Practice Problems: Binder Mutations Against YcgL Domain-Containing Protein CODIS_04590

The target is the YcgL domain-containing protein CODIS_04590, which may be shown here as a single domain: MTESGLPCWIYRSPRKDEMYLYITREDDFSCVPEALLQRFGNPVRVMEITLTEQRTLAREDIRLVMANLISQGFHLQMPPKMDVDLYLGD
The starting binder is a nanobody, numbered sequentially along the chain shown: QVQLVESGGGLVQAGGSLRLSCAASGRTSSIYIVGWFRQAPGKEREFVAAILWESDFRYYADSVKGRFTISRDNAKNTVYLQMNSLKPEDTAVYYCAARPKSSGRDYGGGFRYWGQGTQVTVSS

Folding the sequences together gives this model.
Amino acid sequence: MTESGLPCWIYRSPRKDEMYLYITREDDFSCVPEALLQRFGNPVRVMEITLTEQRTLAREDIRLVMANLISQGFHLQMPPKMDVDLYLGD
Amino acid sequence: QVQLVESGGGLVQAGGSLRLSCAASGRTSSIYIVGWFRQAPGKEREFVAAILWESDFRYYADSVKGRFTISRDNAKNTVYLQMNSLKPEDTAVYYCAARPKSSGRDYGGGFRYWGQGTQVTVSS
Repeated sequence: MTESGLPCWIYRSPRKDEMYLYITREDDFSCVPEALLQRFGNPVRVMEITLTEQRTLAREDIRLVMANLISQGFHLQMPPKMDVDLYLGD
Repeated sequence: QVQLVESGGGLVQAGGSLRLSCAASGRTSSIYIVGWFRQAPGKEREFVAAILWESDFRYYADSVKGRFTISRDNAKNTVYLQMNSLKPEDTAVYYCAARPKSSGRDYGGGFRYWGQGTQVTVSS
């Protein structure tokens, strides 16, 4: 049985530990807002993975990741204890 | 650079089936993903299903999973949406959209090319 998947490239932030950015084409950040990239820093490639609905991700909901990648072209994984309230006013 | 034309909409009774077509023309080699979206009166446009242009990967919204099937005919540059077990809440204008391949500086991503839409009405 052959199952197609969604190609995905994962990058880590050099500025924020455990912050990851998922995109659908290698080195193509055209779908990522400029302000997000400025806060993320210069992305550091971590891995290439093919996503399917049956794959388990360590800290992310696979369906949410796939929906974001399909609808907007990227998914941002936040660190487990990031203080988001400090950034809401922007 | 890419033109999309939907067809196949119409009036159908609840429980029935309908197949929508989306014919792509122009620079079709630049397409990465083709998707179907729908918009009911007074509601936001919502995602329905998508298929990659060059593979068999398919993805469905929860509300249509198991009832709708997206497919592609490579010879005709056409994407289909087979809608089965239709419900009144599926009533909407259905849009075909394409997300192009991009590299580097093209900020603004997402689905750039859109068809004019086709009405689907599911009665009683």
The structures are computed models, and whether a mutation strengthens, weakens or preserves binding was also judged by computation, not measured.

1. Problem: Imagine a version of this binder that differs from the parent, here the starting design, only by G109V in the third binding loop (CDR3). How would its affinity for the target compare?
Solution: Predicted affinity is comparable, roughly unchanged, so the parent stays as it is. Binder G109 only grazes target S30 and C31, and V109 makes no lasting contact of its own. Elsewhere, binder S102 loses its H-bond to S30, while Y59 gains packing on I70, Y107 gains packing on S30, and the backbone of K101 gains an H-bond to R25. These small exchanges may roughly cancel.

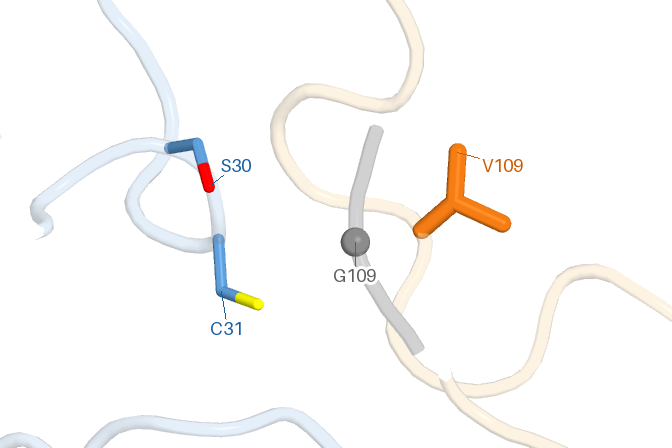
Close-up of G109V, with the old side chain in gray, the new one in orange and target residues S30 and C31 in blue. These views use one predicted model apiece and draw its polar contacts as dashes; the text counts only contacts that most of the models share.

2. Problem: Binder S103 is another CDR3 residue, with no lasting target contact in the parent. Would S103T be a gain or a loss for binding to the target?
Solution: Neither one, according to the prediction, and the parent is kept. T103 comes only marginally close to target D28 and S30, and Y59 in CDR2 adds packing on I70. Threonine is only slightly larger than serine and keeps the hydroxyl, so a small effect is plausible.

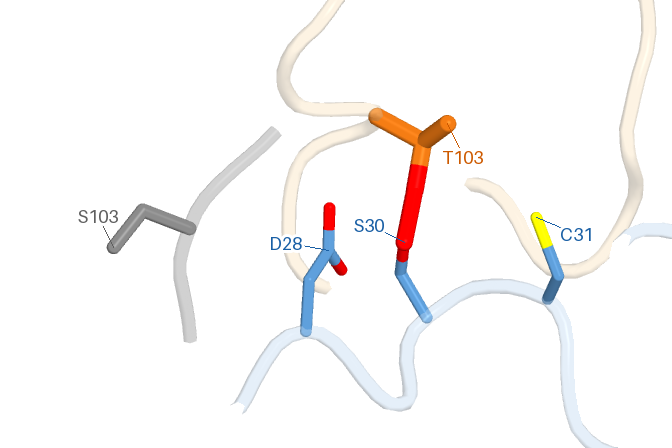
Close-up of S103T, with the old binder laid onto the new pose and target residues D28, S30 and C31 drawn.

3. Problem: In the parent, the side chain of binder S102, in CDR3, H-bonds to target D28 and S30. How does S102G alter the way the binder recognises the target?
Solution: Recognition is predicted to improve, and S102G is carried forward into the new parent. The serine's H-bonds go, but the backbone of G102 H-bonds to D28. Nearby, G104 forms a backbone-to-backbone H-bond with F29, R105 H-bonds to N42, and Y59 packs on I70. Glycine is the most flexible residue, which may help the loop settle into this arrangement.

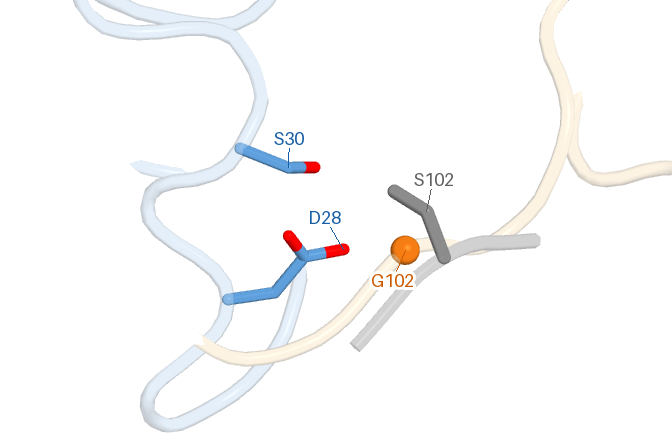
Close-up of S102G, with target residues D28 and S30 drawn.

4. Problem: Binder F111, late in CDR3, lies at the edge of target I70 and S71 with little real contact. Is the F111Y design predicted to bind the target more strongly?
Solution: No, it appears comparable, and the parent does not change. The Y111 side chain H-bonds to the backbone of I70 and packs on S71, where F111 did neither. Those contacts alone would suggest a gain, so they do not explain the result.

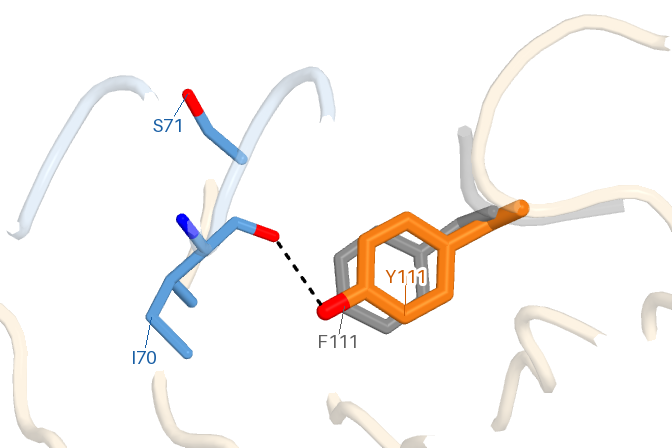
Close-up of F111Y, with target residues I70 and S71 drawn.

5. Problem: Two CDR3 mutations arrive together, D106T and G108H. In the parent, D106 has no lasting target contact and G108 only skims S30. How does the pair change affinity for the target?
Solution: It probably raises it, by prediction, and both mutations are carried forward. H108 packs on target S30 and forms a backbone-to-backbone H-bond with it, while T106 merely approaches S30. The larger histidine offers more surface for packing than glycine, which may help. Because the two were not separated, neither can be given the credit.

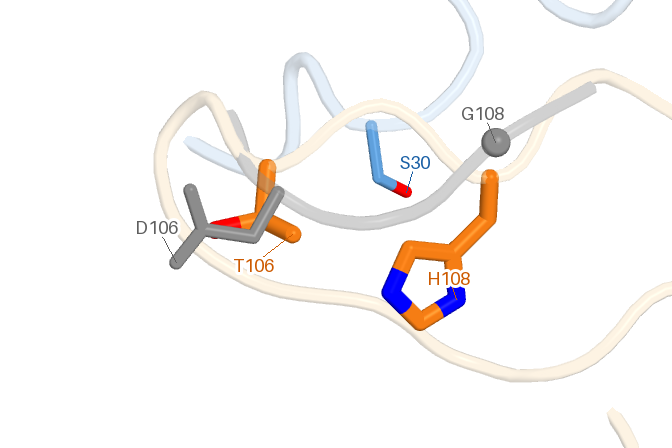
Close-up of G108H and D106T, with target residue S30 drawn.

6. Problem: Imagine a version of this binder that differs from the parent only by F57L in CDR2 and G110S in CDR3. How would its affinity for the target compare?
Solution: Affinity is predicted to be far lower than the parent's, so neither mutation is kept. F57 packs on target S4, G5, L6 and M66; L57 keeps only G5 and L6. S110 does gain contacts, with its side chain H-bonding to the backbone of S71 and packing on Q72. Elsewhere, L52 loses its packing on L6, and Y59 loses its H-bond to the backbone of R63 and its packing on A67. Leucine's smaller, non-aromatic side chain may fill this site less well, but the pair does not isolate F57L as the cause.

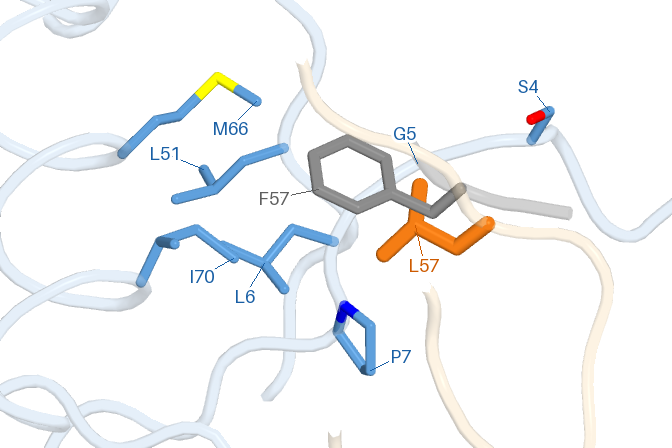
Close-up of F57L, with target residues S4, G5, L6, P7, L51, M66 and I70 drawn.

7. Problem: Binder Y107, in CDR3, packs on target C31, V32 and P33. Would Y107F be a gain or a loss for binding to the target?
Solution: Neither one is predicted, and the parent keeps its tyrosine. F107 packs on the same three residues, although the salt bridge between binder D62 and target R63 disappears from the model. The mutation removes a hydroxyl but keeps the aromatic ring, which may be what matters most here.

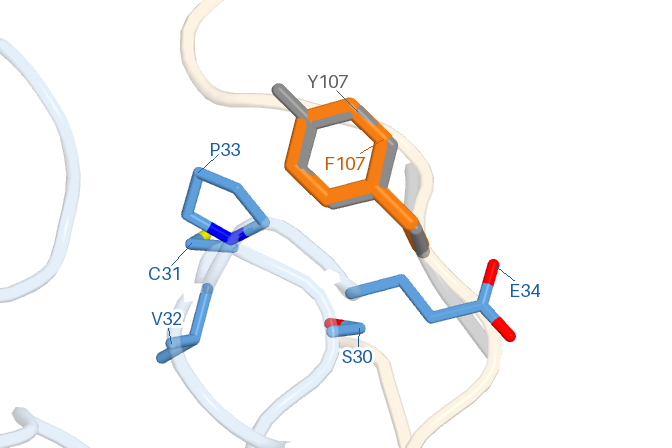
Close-up of Y107F, with target residues S30, C31, V32, P33 and E34 drawn.

8. Problem: Binder F57 packs on target S4, G5, L6 and M66, and binder K101 packs on R25. How does the combination F57I and K101R alter the way the binder recognises the target?
Solution: Recognition is predicted to worsen greatly, and the parent is retained. The model finds no binding arrangement it can trust, so contacts for I57 and R101 cannot be read. K101R keeps the positive charge, whereas F57I removes an aromatic ring. That makes F57I the likelier source of trouble, but the pair leaves this unproven.

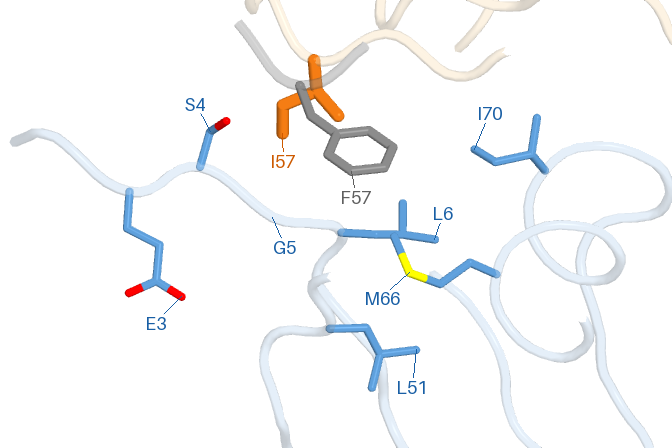
Close-up of F57I, with target residues E3, S4, G5, L6, L51, M66 and I70 drawn.

9. Problem: Binder A50, in CDR2, sits beside target I70 with only slight contact. Is the A50Q design predicted to bind the target more strongly?
Solution: No, it appears to bind far more weakly, and A50 stays. Again the model offers no trustworthy placement on the target, so no new contacts can be described. Glutamine is both larger and more polar than alanine, and may be hard to accommodate beside the hydrophobic I70.

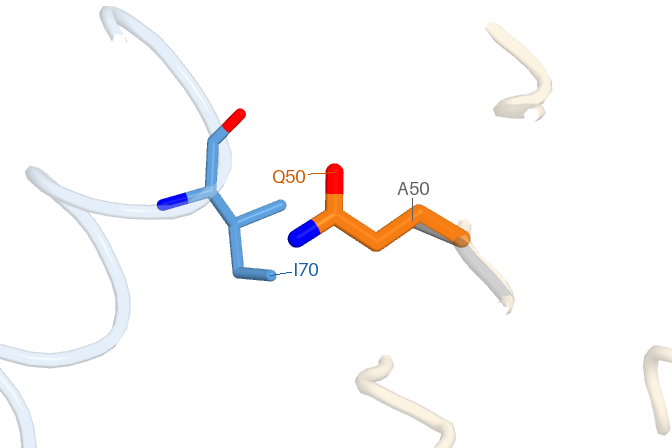
Close-up of A50Q, with the variant laid onto the earlier design's pose and target residue I70 drawn.

10. Problem: In the current parent, the backbone of binder S103 H-bonds to target D28. How does S103A change affinity for the target?
Solution: It probably leaves it unchanged, on the computed evidence, and S103 remains. The backbone H-bond is no longer seen, and A103 has only faint contact with D28 and S30. Losing the serine hydroxyl appears to cost little, perhaps because the side chain was not making the contact.

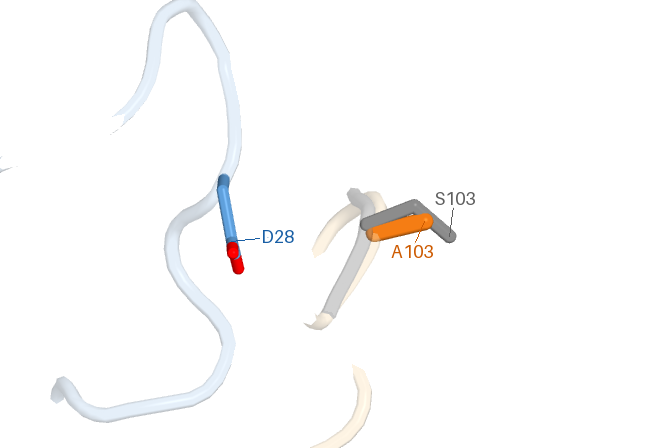
Close-up of S103A, with target residue D28 drawn.

11. Problem: Imagine a version of this binder that differs from the parent only by G110V. Binder G110, in CDR3, comes close to target C31 and Q72 without packing firmly on either. How would its affinity for the target compare?
Solution: Predicted affinity is higher than the parent's, and G110V is carried forward. V110 packs on C31 and Q72, and Y107 gains packing on E34 and a backbone H-bond to it. There are losses too: R99 gives up its H-bonds to the backbone of L69 and I70, and G104 gives up a backbone-to-backbone H-bond with D27. Valine's added hydrophobic bulk may more than repay them.

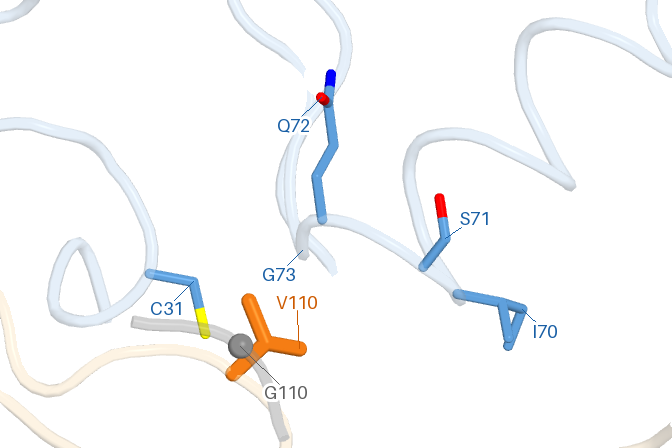
Close-up of G110V, with target residues C31, I70, S71, Q72 and G73 drawn.

12. Problem: Binder R105, in CDR3, packs on target F29 and L37 and H-bonds to N42. Would R105E be a gain or a loss for binding to the target?
Solution: A large loss is predicted, and the parent keeps R105. E105 has only slight contact with S30. The backbone H-bonds from S103 to D28, G104 to F29 and Y107 to E34 also vanish; new packing by F57 on I70 and by Y59 on R63 does not compensate. Glutamate is shorter and reverses the charge, so it probably cannot replace arginine's contacts.

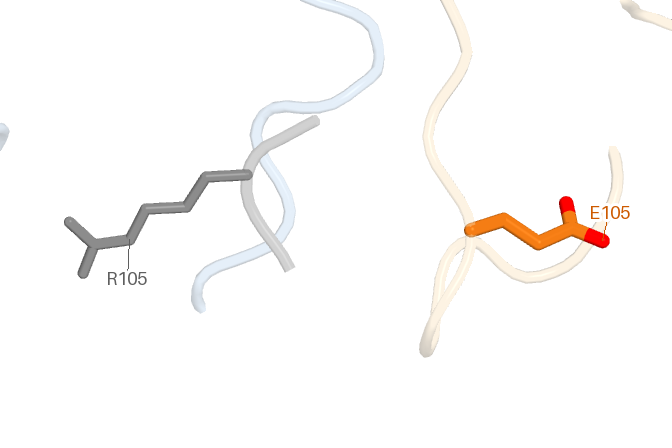
Close-up of R105E, with the old binder laid onto the new pose and no target residue close enough to be drawn.

13. Problem: Binder Y59, in CDR2, packs on target M66, A67 and I70, and its side chain H-bonds to the backbone of R63. How does Y59K alter the way the binder recognises the target?
Solution: Recognition is predicted to worsen greatly, so Y59 is kept. K59 gains a salt bridge with E53 and still packs on A67 and I70, but loses M66 and the H-bond to R63. F57 shifts its packing from S4 to I70, and Y107 loses its contacts with E34. One new salt bridge apparently does not make up for the lost aromatic ring.

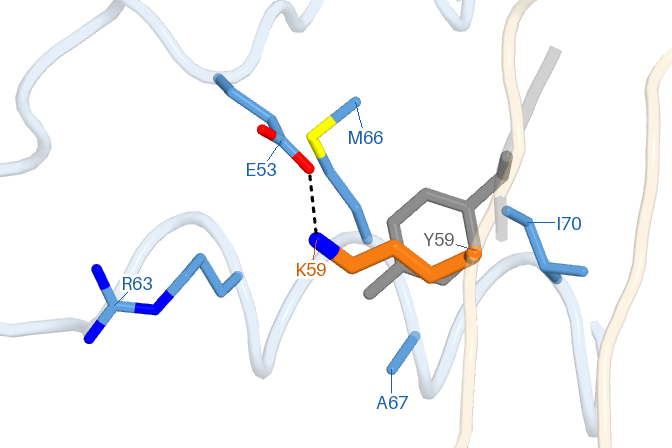
Close-up of Y59K, with target residues E53, R63, M66, A67 and I70 drawn.

14. Problem: S55R in CDR2 and G102N in CDR3 are made together. S55 has no lasting target contact, while the backbone of G102 H-bonds to D28. Is this design predicted to bind the target more strongly?
Solution: No, it appears to bind more weakly, and the parent is unchanged. R55 packs on P7. N102 packs on S30 and H-bonds to it, and its backbone H-bonds to R25 instead of D28. R99 gains a salt bridge with D28, and G104 and G109 gain backbone H-bonds to D27 and S30. Against this, F57 loses S4, and the backbone H-bonds from S103 to D28 and Y107 to E34 disappear. Many contacts are gained, so the tally does not explain the result, and the blame cannot be divided.

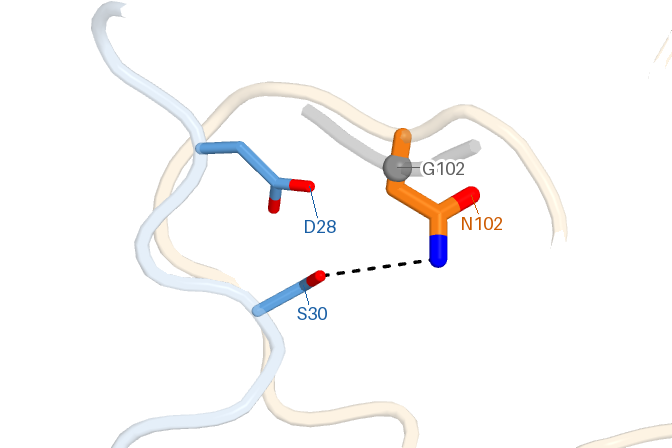
Close-up of G102N, with target residues D28 and S30 drawn.

15. Problem: Binder Y107 now packs on target C31, V32, P33 and E34, with a backbone H-bond to E34. How does Y107R change affinity for the target?
Solution: It probably lowers it greatly, by prediction, and Y107 stays. R107 packs on S30, V32 and P33 but loses C31 and both contacts with E34. S103 also loses its backbone H-bond to D28, while R99 regains one to the backbone of L69. A charged, non-aromatic side chain seems a poor substitute for the tyrosine ring here.

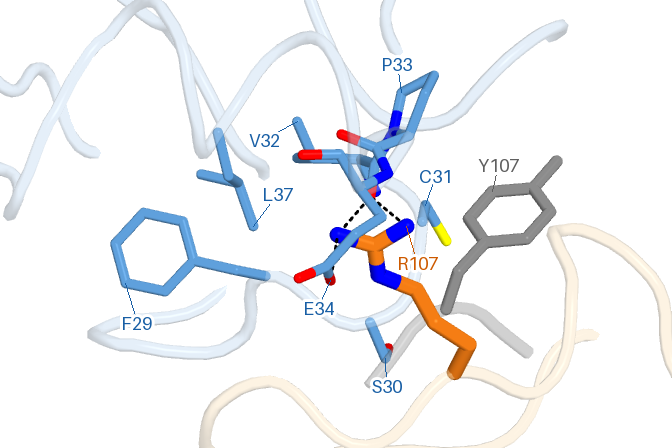
Close-up of Y107R, with target residues F29, S30, C31, V32, P33, E34 and L37 drawn.

16. Problem: Imagine a version of this binder that differs from the parent only by G104R. Binder G104, in CDR3, forms a backbone-to-backbone H-bond with target F29. How would its affinity for the target compare?
Solution: Predicted affinity is far lower than the parent's, and G104 is retained. R104 loses that H-bond and has only slight contact with S30. R105 stops packing on F29, and the backbone H-bonds from S103 to D28 and Y107 to E34 are lost, though R99 gains one to the backbone of L69. A large charged side chain probably disturbs a loop that fits best with glycine here.

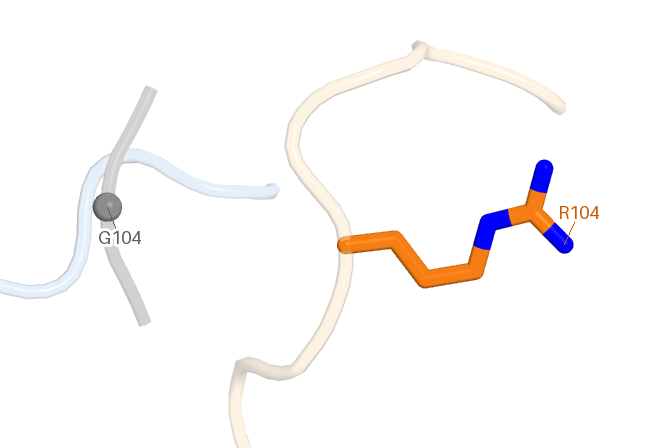
Close-up of G104R, with the old binder laid onto the new pose and no target residue close enough to be drawn.

The best design overall carries S102G, D106T, G108H and G110V, and is predicted to bind far better than the starting binder: QVQLVESGGGLVQAGGSLRLSCAASGRTSSIYIVGWFRQAPGKEREFVAAILWESDFRYYADSVKGRFTISRDNAKNTVYLQMNSLKPEDTAVYYCAARPKGSGRTYHGVFRYWGQGTQVTVSS

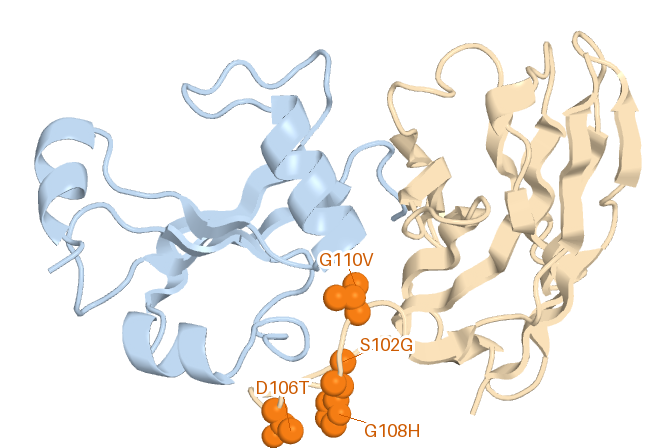
The whole final complex, with the target in pale blue, the binder in pale orange and the side chains that differ from the start as orange spheres.

What this target wants from a binder

The predictions favor an aromatic CDR2 surface against the target's L6, M66 and I70 region. Y59 should stay aromatic, since lysine fails there despite its salt bridge with E53. F57 probably should too, though both of its replacements were tested alongside another mutation. Position 50, beside I70, favors small alanine over larger, polar glutamine.

In CDR3, position 107 favors an aromatic ring against C31, V32 and P33: phenylalanine matches tyrosine in an earlier parent, whereas arginine does badly. R105 suits F29, L37 and N42, and a negative charge there should be avoided. Glycine is favored at 104, where the backbone meets F29. It also beats serine at 102; asparagine there is doubtful, having been tested only with S55R. Valine at 110 is favored for packing on C31 and Q72. H108 with T106 is a favorable pair near S30, with the credit still shared.

Positions 103, 109 and 111 tolerate the changes tried, so they offer little predicted benefit so far. The broader lesson is to preserve the aromatic and backbone contacts first: a new H-bond or salt bridge does not ensure a better predicted binder.